# Side-chain swaps in a minibinder for a CRAL-TRIO protein

The target is a CRAL-TRIO domain-containing protein from Euthyneura.

Target sequence: MATEEKYVCSLPDSVLKKAMSELNEDPNTRLLEIKTLRQRLEKYPGLNGRTDPKFLLRFLRARKFDQELSFKLVLNYYTTRRDDQEVFSDLRPFCVRHVFESGYTTPLGVRDKQGAAIILEKPGKWDYGRFSELDLIKADCITIHKVIEDEITQVNGITLLIDYKGFTLSHLAHTSPSFARRLCRLWQDVFPARLRAVHIVNEPATYGNIFALFKPFLKQKLLDR

Starting minibinder: MTEKEKKEFKKELKKHKKEFEKAKELKTRVKKLKKGLKFAADFFESEDLEGPVFIFKNFLKELEKDPSLLEEIAYFLFTHAAEFLYVLQ

Co-folded model of the target and the binder:
């Protein structure tokens, strides 16, 4: 009681019904599930960070209220933030303003037909002479974190629209396997984000090499889409 | 893949890089780069790592079609190929 914060659900009824049917969210047991996850995290040595109900609920939704998978996702979130100091020691939007101004990644502020938030990514906008792969990772982290604050997005998920217009062999040559691994891991195993679909448009002649570079790090459910 | 195999790959790749850097003529530079790409493709094929094999074989094809791609393909091979040893474990 004294250590709990209350959660007041603000989801529209139609979105709540989706959370119940698709994510196994139960309004009657939701707070107990949050408490269970928090208590488990409090017993895990060396974890520091948010454990408020709104924060933990993101992880439960991202793993369909499976307590074990949710716990593992929280651990991955915190251990990645602890261990990848290159990315997470200075993750302010001002620090990568130039990446956002280029149009490399843009949360569109609109939803697709399934209600998912749309993020538009444009790999051809990467000026690899001006900003590094680290800057791109930071911009993606900031974007994901911002987009998943929205409870409707937590339930309905995110659609990535990737527009390869302007992507060249030079861009491919500067795209490292480490970047591909980091990016895929962040989307699939670190952030409490429900990536529903990835749509590719304007595929370059070198798209086969792009796919081969990322494929080893993609989960089968994304490869089937 | 053992640590010994990773060290030998990096050692051999460095030899290919040095041979490429010493070459002055375009034809010779293309020949040296093709040897390096083939070395990398063969190594990753022996380790059953399809992704890198596909990439390096496609770079061989693209280089044959358009030798002006020489520097970009060389940059990927000599800068990034060794990363596959660590990210695909």
């Amino acid at each position: 009681m004294a250590t709990e914060e209350k959660y007041v659900c603000s989801l529209p009824d139609s979105v709540l019904k989706k959370a119940m049917s698709e994510l196994n969210e139960d309004p009657n047991t939701r707070l107990l599930e949050i408490k269970t996850l928090r208590q488990r995290l409090e017993k895990y040595p060396g974890l520091n960070g948010r454990t408020d109900p709104k924060f933990l609920l993101r992880f439960l939704r991202a793993r369909k209220f499976d307590q074990e998978l949710s716990f593992k996702l929280v651990l991955n979130y915190y251990t990645t933030r602890r261990d990848d100091q290159e990315v997470f020691s200075d993750l302010r939007p001002f620090c990568v303003r130039h990446v956002f101004e280029s149009g490399y990644t843009t949360p569109l502020g609109v939803r697709d037909k399934q209600g998912a938030a749309i993020i538009l990514e444009k790999p051809g906008k990467w000026d690899y002479g001006r900003f590094s792969e680290l800057d791109l990772i930071k911009a993606d982290c900031i974007t994901i974190h911002k987009v998943i604050e929205d409870e409707i997005t937590q339930v309905n998920g995110i659609t990535l629209l990737i527009d390869y217009k302007g992507f060249t062999l030079s861009h491919l040559a500067h795209t490292s396997p480490s970047f591909a691994r980091r990016l895929c891991r962040l989307w699939q195993d670190v952030f409490p984000a429900r990536l529903r679909a990835v749509h590719i448009v304007n595929e370059p002649a070198t798209y086969g090499n792009i796919f081969a570079l990322f494929k080893p790090f993609l989960k089968q459910k994304l490869l089937d889409r | 893949m053992t640590e010994k195999e990773k060290k030998e790959f990096k050692k051999e790749l460095k030899k290919h890089k040095k041979e490429f850097e010493k070459a002055k003529e375009l034809k010779t530079r293309v020949k040296k780069l093709k040897k390096g790409l083939k070395f990398a493709a063969d190594f990753f094929e022996s380790e059953d790592l399809e992704g890198p094999v596909f990439i390096f074989k496609n770079f061989l094809k693209e280089l044959e079609k358009d030798p002006s791609l020489l520097e970009e393909i060389a940059y990927f091979l000599f800068t990034h190929a060794a990363e596959f040893l660590y990210v695909l474990q």

Every structure here, and every rise or fall in binding, is a computed estimate rather than a measurement.

## The binder's helix 4

Is p.Phe84Val a neutral swap as far as predicted binding goes?

No, it is detrimental. The binder's Phe84 rests against the target's Pro177 and Leu213, whereas valine reaches only Pro177. The binder's Glu83 picks up some packing against the target's Ser178, but that apparently cannot replace a ring spanning the two hydrophobic residues. The starting sequence remains the working design.

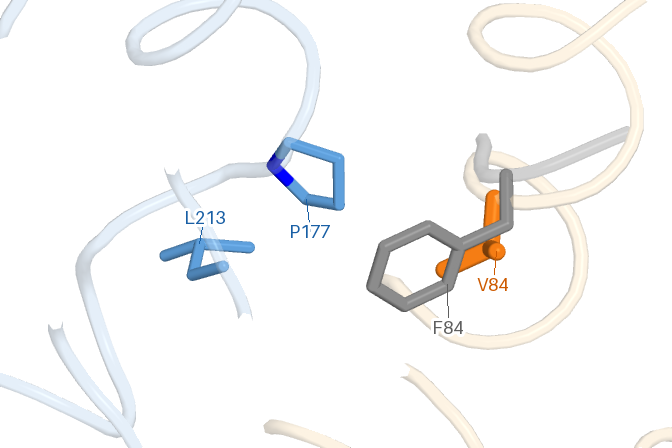
The swap p.Phe84Val by the target's Pro177 and Leu213, with the old side chain gray, the new one orange and target residues blue. Throughout, dashed lines are the polar contacts of just the one model drawn; the text follows the consensus of the predictions, so the two can differ.

After p.Glu72Tyr, does predicted binding go down?

Yes, steeply. The binder's Glu72 lies against the target's Leu169, Ser170 and Ala173 and hydrogen-bonds to Ser170. Tyrosine still meets Leu169 and Ser170 but loses the hydrogen bond and the Ala173 contact. A bulky, rigid ring may fit poorly here, and the swap is dropped.

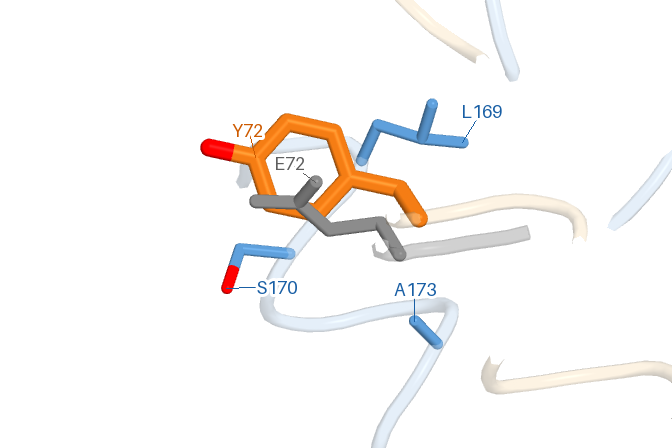
The swap p.Glu72Tyr beside the target's Leu169, Ser170 and Ala173.

Is modelled binding worse or better with p.Ile73Val?

Much worse. The binder's Ile73 sits against the target's Leu169, while valine, one carbon smaller, only grazes it. Hydrophobic packing depends on a close fit, so even this small loss of reach probably matters. Isoleucine stays.

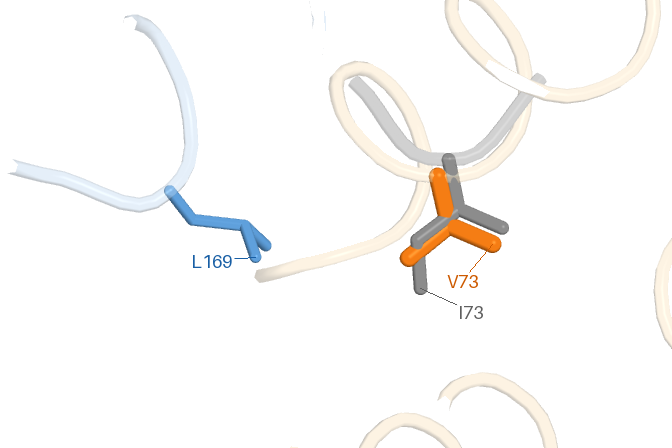
The swap p.Ile73Val next to the target's Leu169.

## Helices 3 and 4 around the target's Asn209 and Leu213

Up, down or flat: where does computed binding go after p.Ile55Leu?

Far down. Ile55, in the binder's helix 3, nestles against the target's Ala212 and Leu213. Leucine has the same atoms but branches farther from the backbone, and it meets the polar Asn209 instead. Shape therefore seems to count here as well as hydrophobicity, and the working design keeps Ile55.

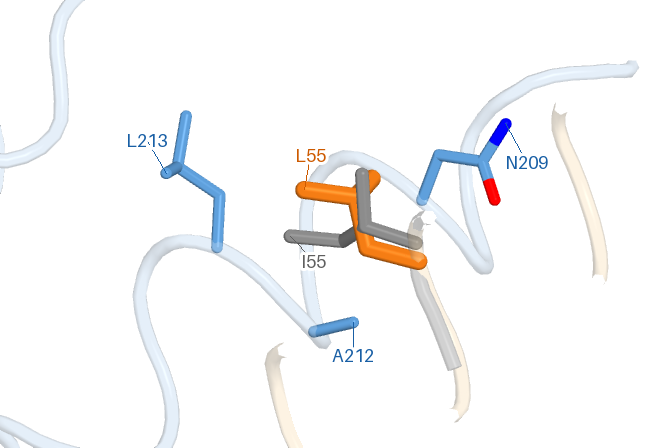
The swap p.Ile55Leu with the target's Asn209, Ala212 and Leu213.

Is p.Phe84Leu harmful or helpful in the model?

Harmful, apparently. Leucine is longer than valine, yet it too holds the target's Pro177 and misses Leu213. Both smaller side chains give up the same contact, which suggests that the binder benefits from the reach of phenylalanine. Phe84 is retained.

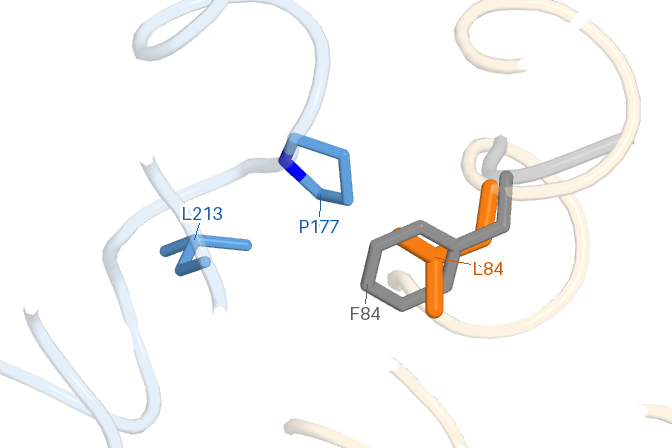
The swap p.Phe84Leu with the target's Pro177 and Leu213.

If p.Asn58Leu were the only difference from the working design, would predicted binding stay the same?

No, it would decrease. Asn58, in the binder's helix 3, leans on the target's Asn209 and hydrogen-bonds to it. Leucine has no polar group to offer and lies against the target's Tyr207 instead.

The neighbors shift too. The binder's Phe54 and Ile55 lose the target's Gly208 and Ala212, respectively, while its Phe59 gains Ala173 and its Glu62 gains Leu169. The asparagine pairing may help hold helix 3 in position, and it is kept.

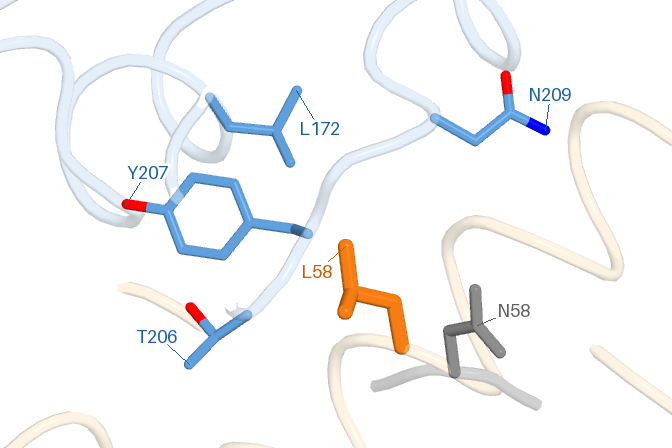
The swap p.Asn58Leu among the target's Leu172, Thr206, Tyr207 and Asn209.

## The binder's positions 72 and 55

Does p.Glu72Pro leave predicted binding unchanged?

No, it is beneficial, and this variant becomes the working design. Proline gives up glutamate's hydrogen bond to the target's Ser170 and only brushes Leu169, Ser170 and Ala173, so the contacts do not explain the gain. A compact residue may let the binder's helix 4 settle more comfortably against the target. That would fit the tyrosine result, where bulk now looks a likelier problem than the missing hydrogen bond.

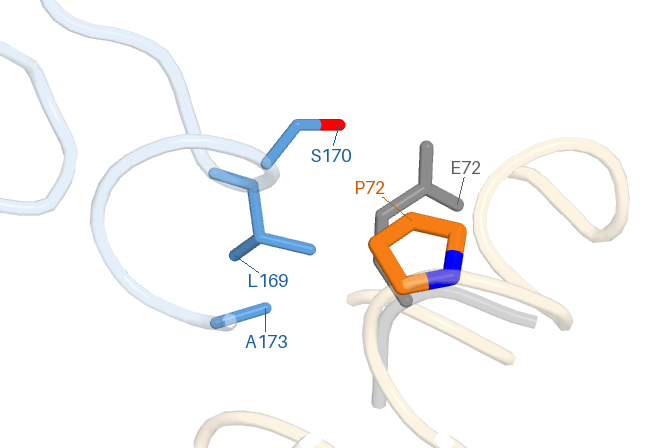
The swap p.Glu72Pro beside the target's Leu169, Ser170 and Ala173.

Does computed binding fall after p.Ile55Pro?

Yes, sharply. In the working design, the binder's Ile55 touches the target's Asn209, Ala212 and Leu213. With proline, the model finds no reliable placement for the binder, so there are no new contacts to interpret. Proline lacks isoleucine's shape and reach, and its missing backbone NH could also disturb helix 3. The swap is discarded.

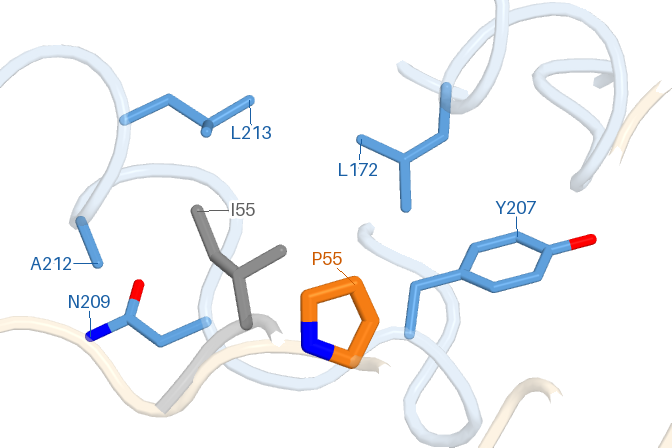
The swap p.Ile55Pro with the target's Leu172, Tyr207, Asn209, Ala212 and Leu213.

## Helix 4 along the target's Leu169 to Arg181

Is expected binding worse or better with p.Val87Arg?

Far worse. Val87, at the end of the binder's helix 4, tucks against the target's Pro177, Arg181 and Phe217. Arginine makes no lasting contact with the target, and the binder's Ile55 also loses Asn209. A long, positive side chain probably suits neither the hydrophobic rings nor the like charge of Arg181. Valine stays.

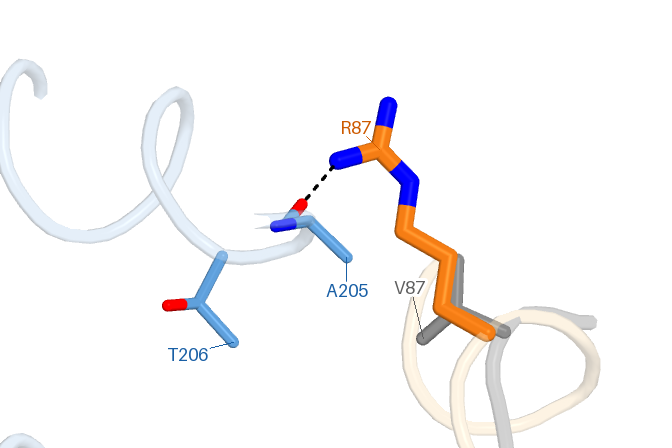
The swap p.Val87Arg with the target's Ala205 and Thr206, the old binder laid onto the new pose.

Does predicted binding go up, down or nowhere after p.Phe76Leu?

Down, by a wide margin. At the binder's position 76, phenylalanine and leucine both lie on the target's Ala173, and the only contact lost is between the binder's Ile55 and the target's Asn209. That hardly accounts for so large a drop. The broad ring may fill the space over the small alanine better, or brace the binder's own helices. Phe76 remains.

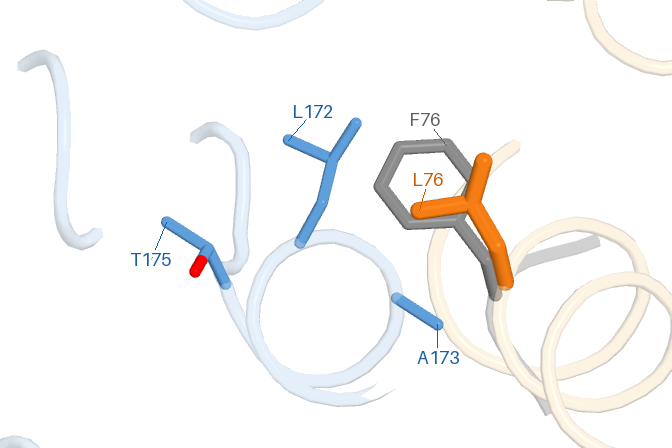
The swap p.Phe76Leu near the target's Leu172, Ala173 and Thr175.

Does the model find p.Pro72Phe harmful or helpful?

Very harmful, apparently. The binder's Pro72 rests lightly by the target's Leu169, Ser170 and Ala173, while the phenylalanine variant yields no trustworthy complex. Together with the tyrosine result, this suggests that an aromatic ring is too bulky here, with or without a hydroxyl. Proline is carried forward.

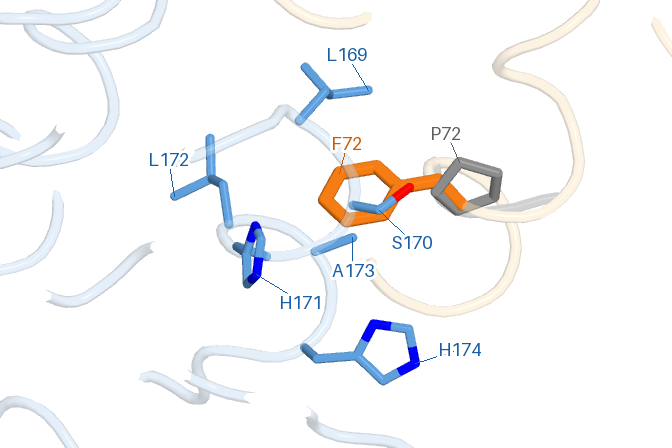
The swap p.Pro72Phe by the target's Leu169 through His174, the variant laid onto the earlier design's pose.

With p.His80Gln as the only change, would computed binding hold steady?

No, it would drop a long way. The binder's His80 packs against the target's Ser176 and Pro177. Glutamine keeps only Ser176, and the binder's Ile55 again loses the target's Asn209. Both side chains are polar, but a flexible amide may be a poor substitute for a flat ring against proline. Histidine is kept.

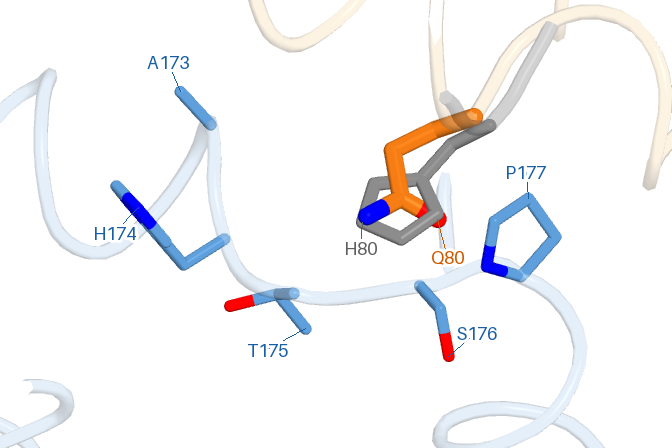
The swap p.His80Gln along the target's Ala173 through Pro177.

Is p.Glu83Tyr neutral for predicted binding?

No, it is strongly detrimental. The binder's Glu83 lies on the target's Pro177 and hydrogen-bonds to both the side chain and the backbone of Ser178. That serine is near the start of a target helix, where exposed backbone NH groups suit a negative carboxylate. Tyrosine is unlikely to mimic this arrangement, although the variant's placement is too uncertain to show what it does. The swap is dropped.

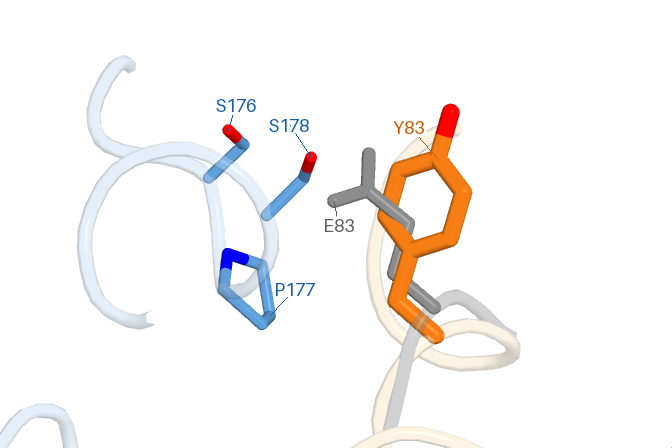
The swap p.Glu83Tyr by the target's Ser176, Pro177 and Ser178.

After p.Glu83Lys, does modelled binding decline?

Yes, greatly. Lysine keeps the packing on the target's Pro177 but makes neither of glutamate's hydrogen bonds to Ser178. The binder's Val87 gains contact with that serine, apparently to little effect. Lysine's positive tip cannot accept a hydrogen bond, which supports the inference that this site favors an acceptor. Glu83 stays.

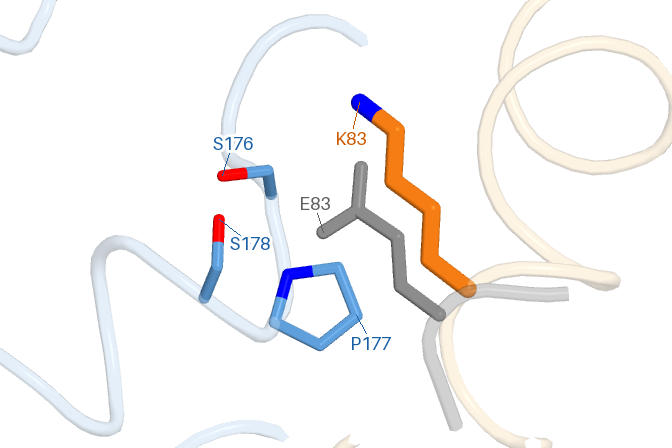
The swap p.Glu83Lys by the target's Ser176, Pro177 and Ser178.

## The target's Leu169, Thr206 and Ser178

Is predicted binding worse or better with p.Glu62Met?

Better, and the variant becomes the working design. Glu62, in the binder's helix 3, has no consistent contact with the target, whereas methionine settles against the target's Leu169 and Thr206. Elsewhere, the binder's His80 gains the target's Thr175, and its Phe59 loses Leu169. The likely benefit is that a flexible, nonpolar side chain covers hydrophobic surface that the charged glutamate leaves unused.

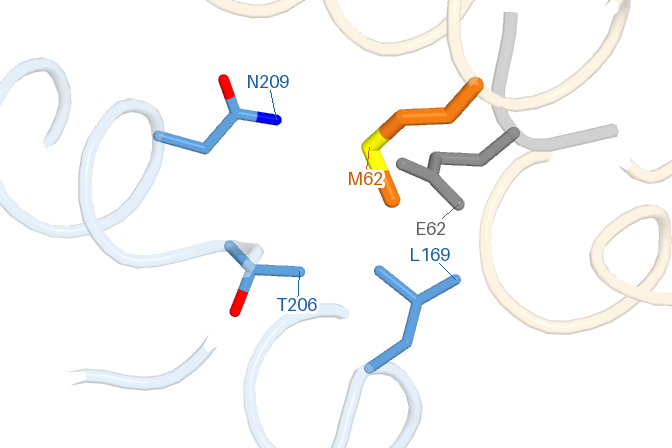
The swap p.Glu62Met with the target's Leu169, Thr206 and Asn209.

Up, down or flat: what is expected of binding after p.Glu83Tyr, now with the binder's Met62 present?

Far down. This time tyrosine can be placed, lying against the target's Ser176 and Pro177, but the hydrogen bonds to Ser178 are gone. The binder's His80 also loses the target's Thr175. As with lysine, packing alone seems unable to replace the carboxylate, so Glu83 is retained.

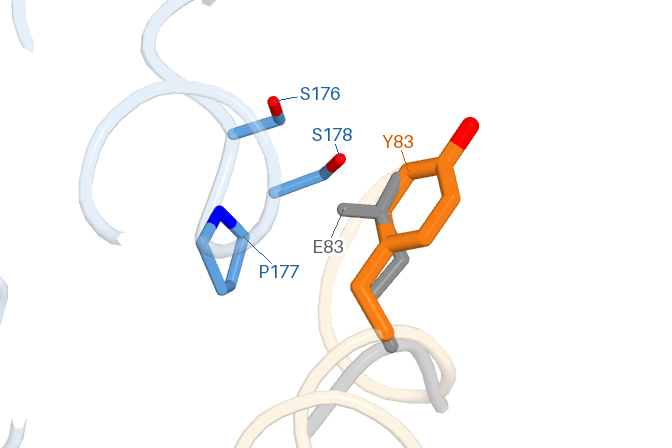
The swap p.Glu83Tyr in the Met62 design, with the target's Ser176, Pro177 and Ser178.

## The whole interface

The best design overall carries p.Glu72Pro and p.Glu62Met. It is predicted to bind far better than the starting minibinder, and its interface is modelled with confidence.

Final sequence: MTEKEKKEFKKELKKHKKEFEKAKELKTRVKKLKKGLKFAADFFESEDLEGPVFIFKNFLKMLEKDPSLLEPIAYFLFTHAAEFLYVLQ

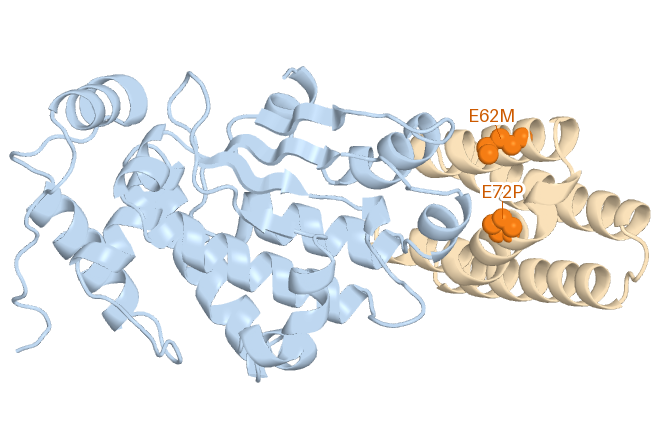
The whole final complex, with the target pale blue, the binder pale orange and the side chains that differ from the start as orange spheres.

What does this target want from a binder?

The predictions favor closely fitted hydrophobic side chains on helices 3 and 4. Around the target's Leu169, they favor isoleucine at the binder's position 73, methionine at 62 and a compact proline at 72. The binder's Phe76 covers Ala173, its Ile55 fits Ala212 and Leu213, its Phe84 bridges Pro177 and Leu213, and its Val87 sits by Pro177, Arg181 and Phe217. The binder's Phe54, Phe59, Leu69, Tyr75 and Leu88 also make contact, but no variant tests them.

The favored polar residues have specific partners. The binder's Asn58 hydrogen-bonds to the target's Asn209, and its Glu83 to Ser178. Its His80 lies along Thr175 to Pro177 and, in the final model, bonds to the backbone of Ala173.

The predictions disfavor smaller side chains at the binder's positions 73, 76 and 84, aromatic rings at 72, leucine or proline at 55, and arginine at 87. They also argue against giving up Asn58, His80 or Glu83 for the substitutes tried, each of which loses a hydrogen bond or close packing against the target.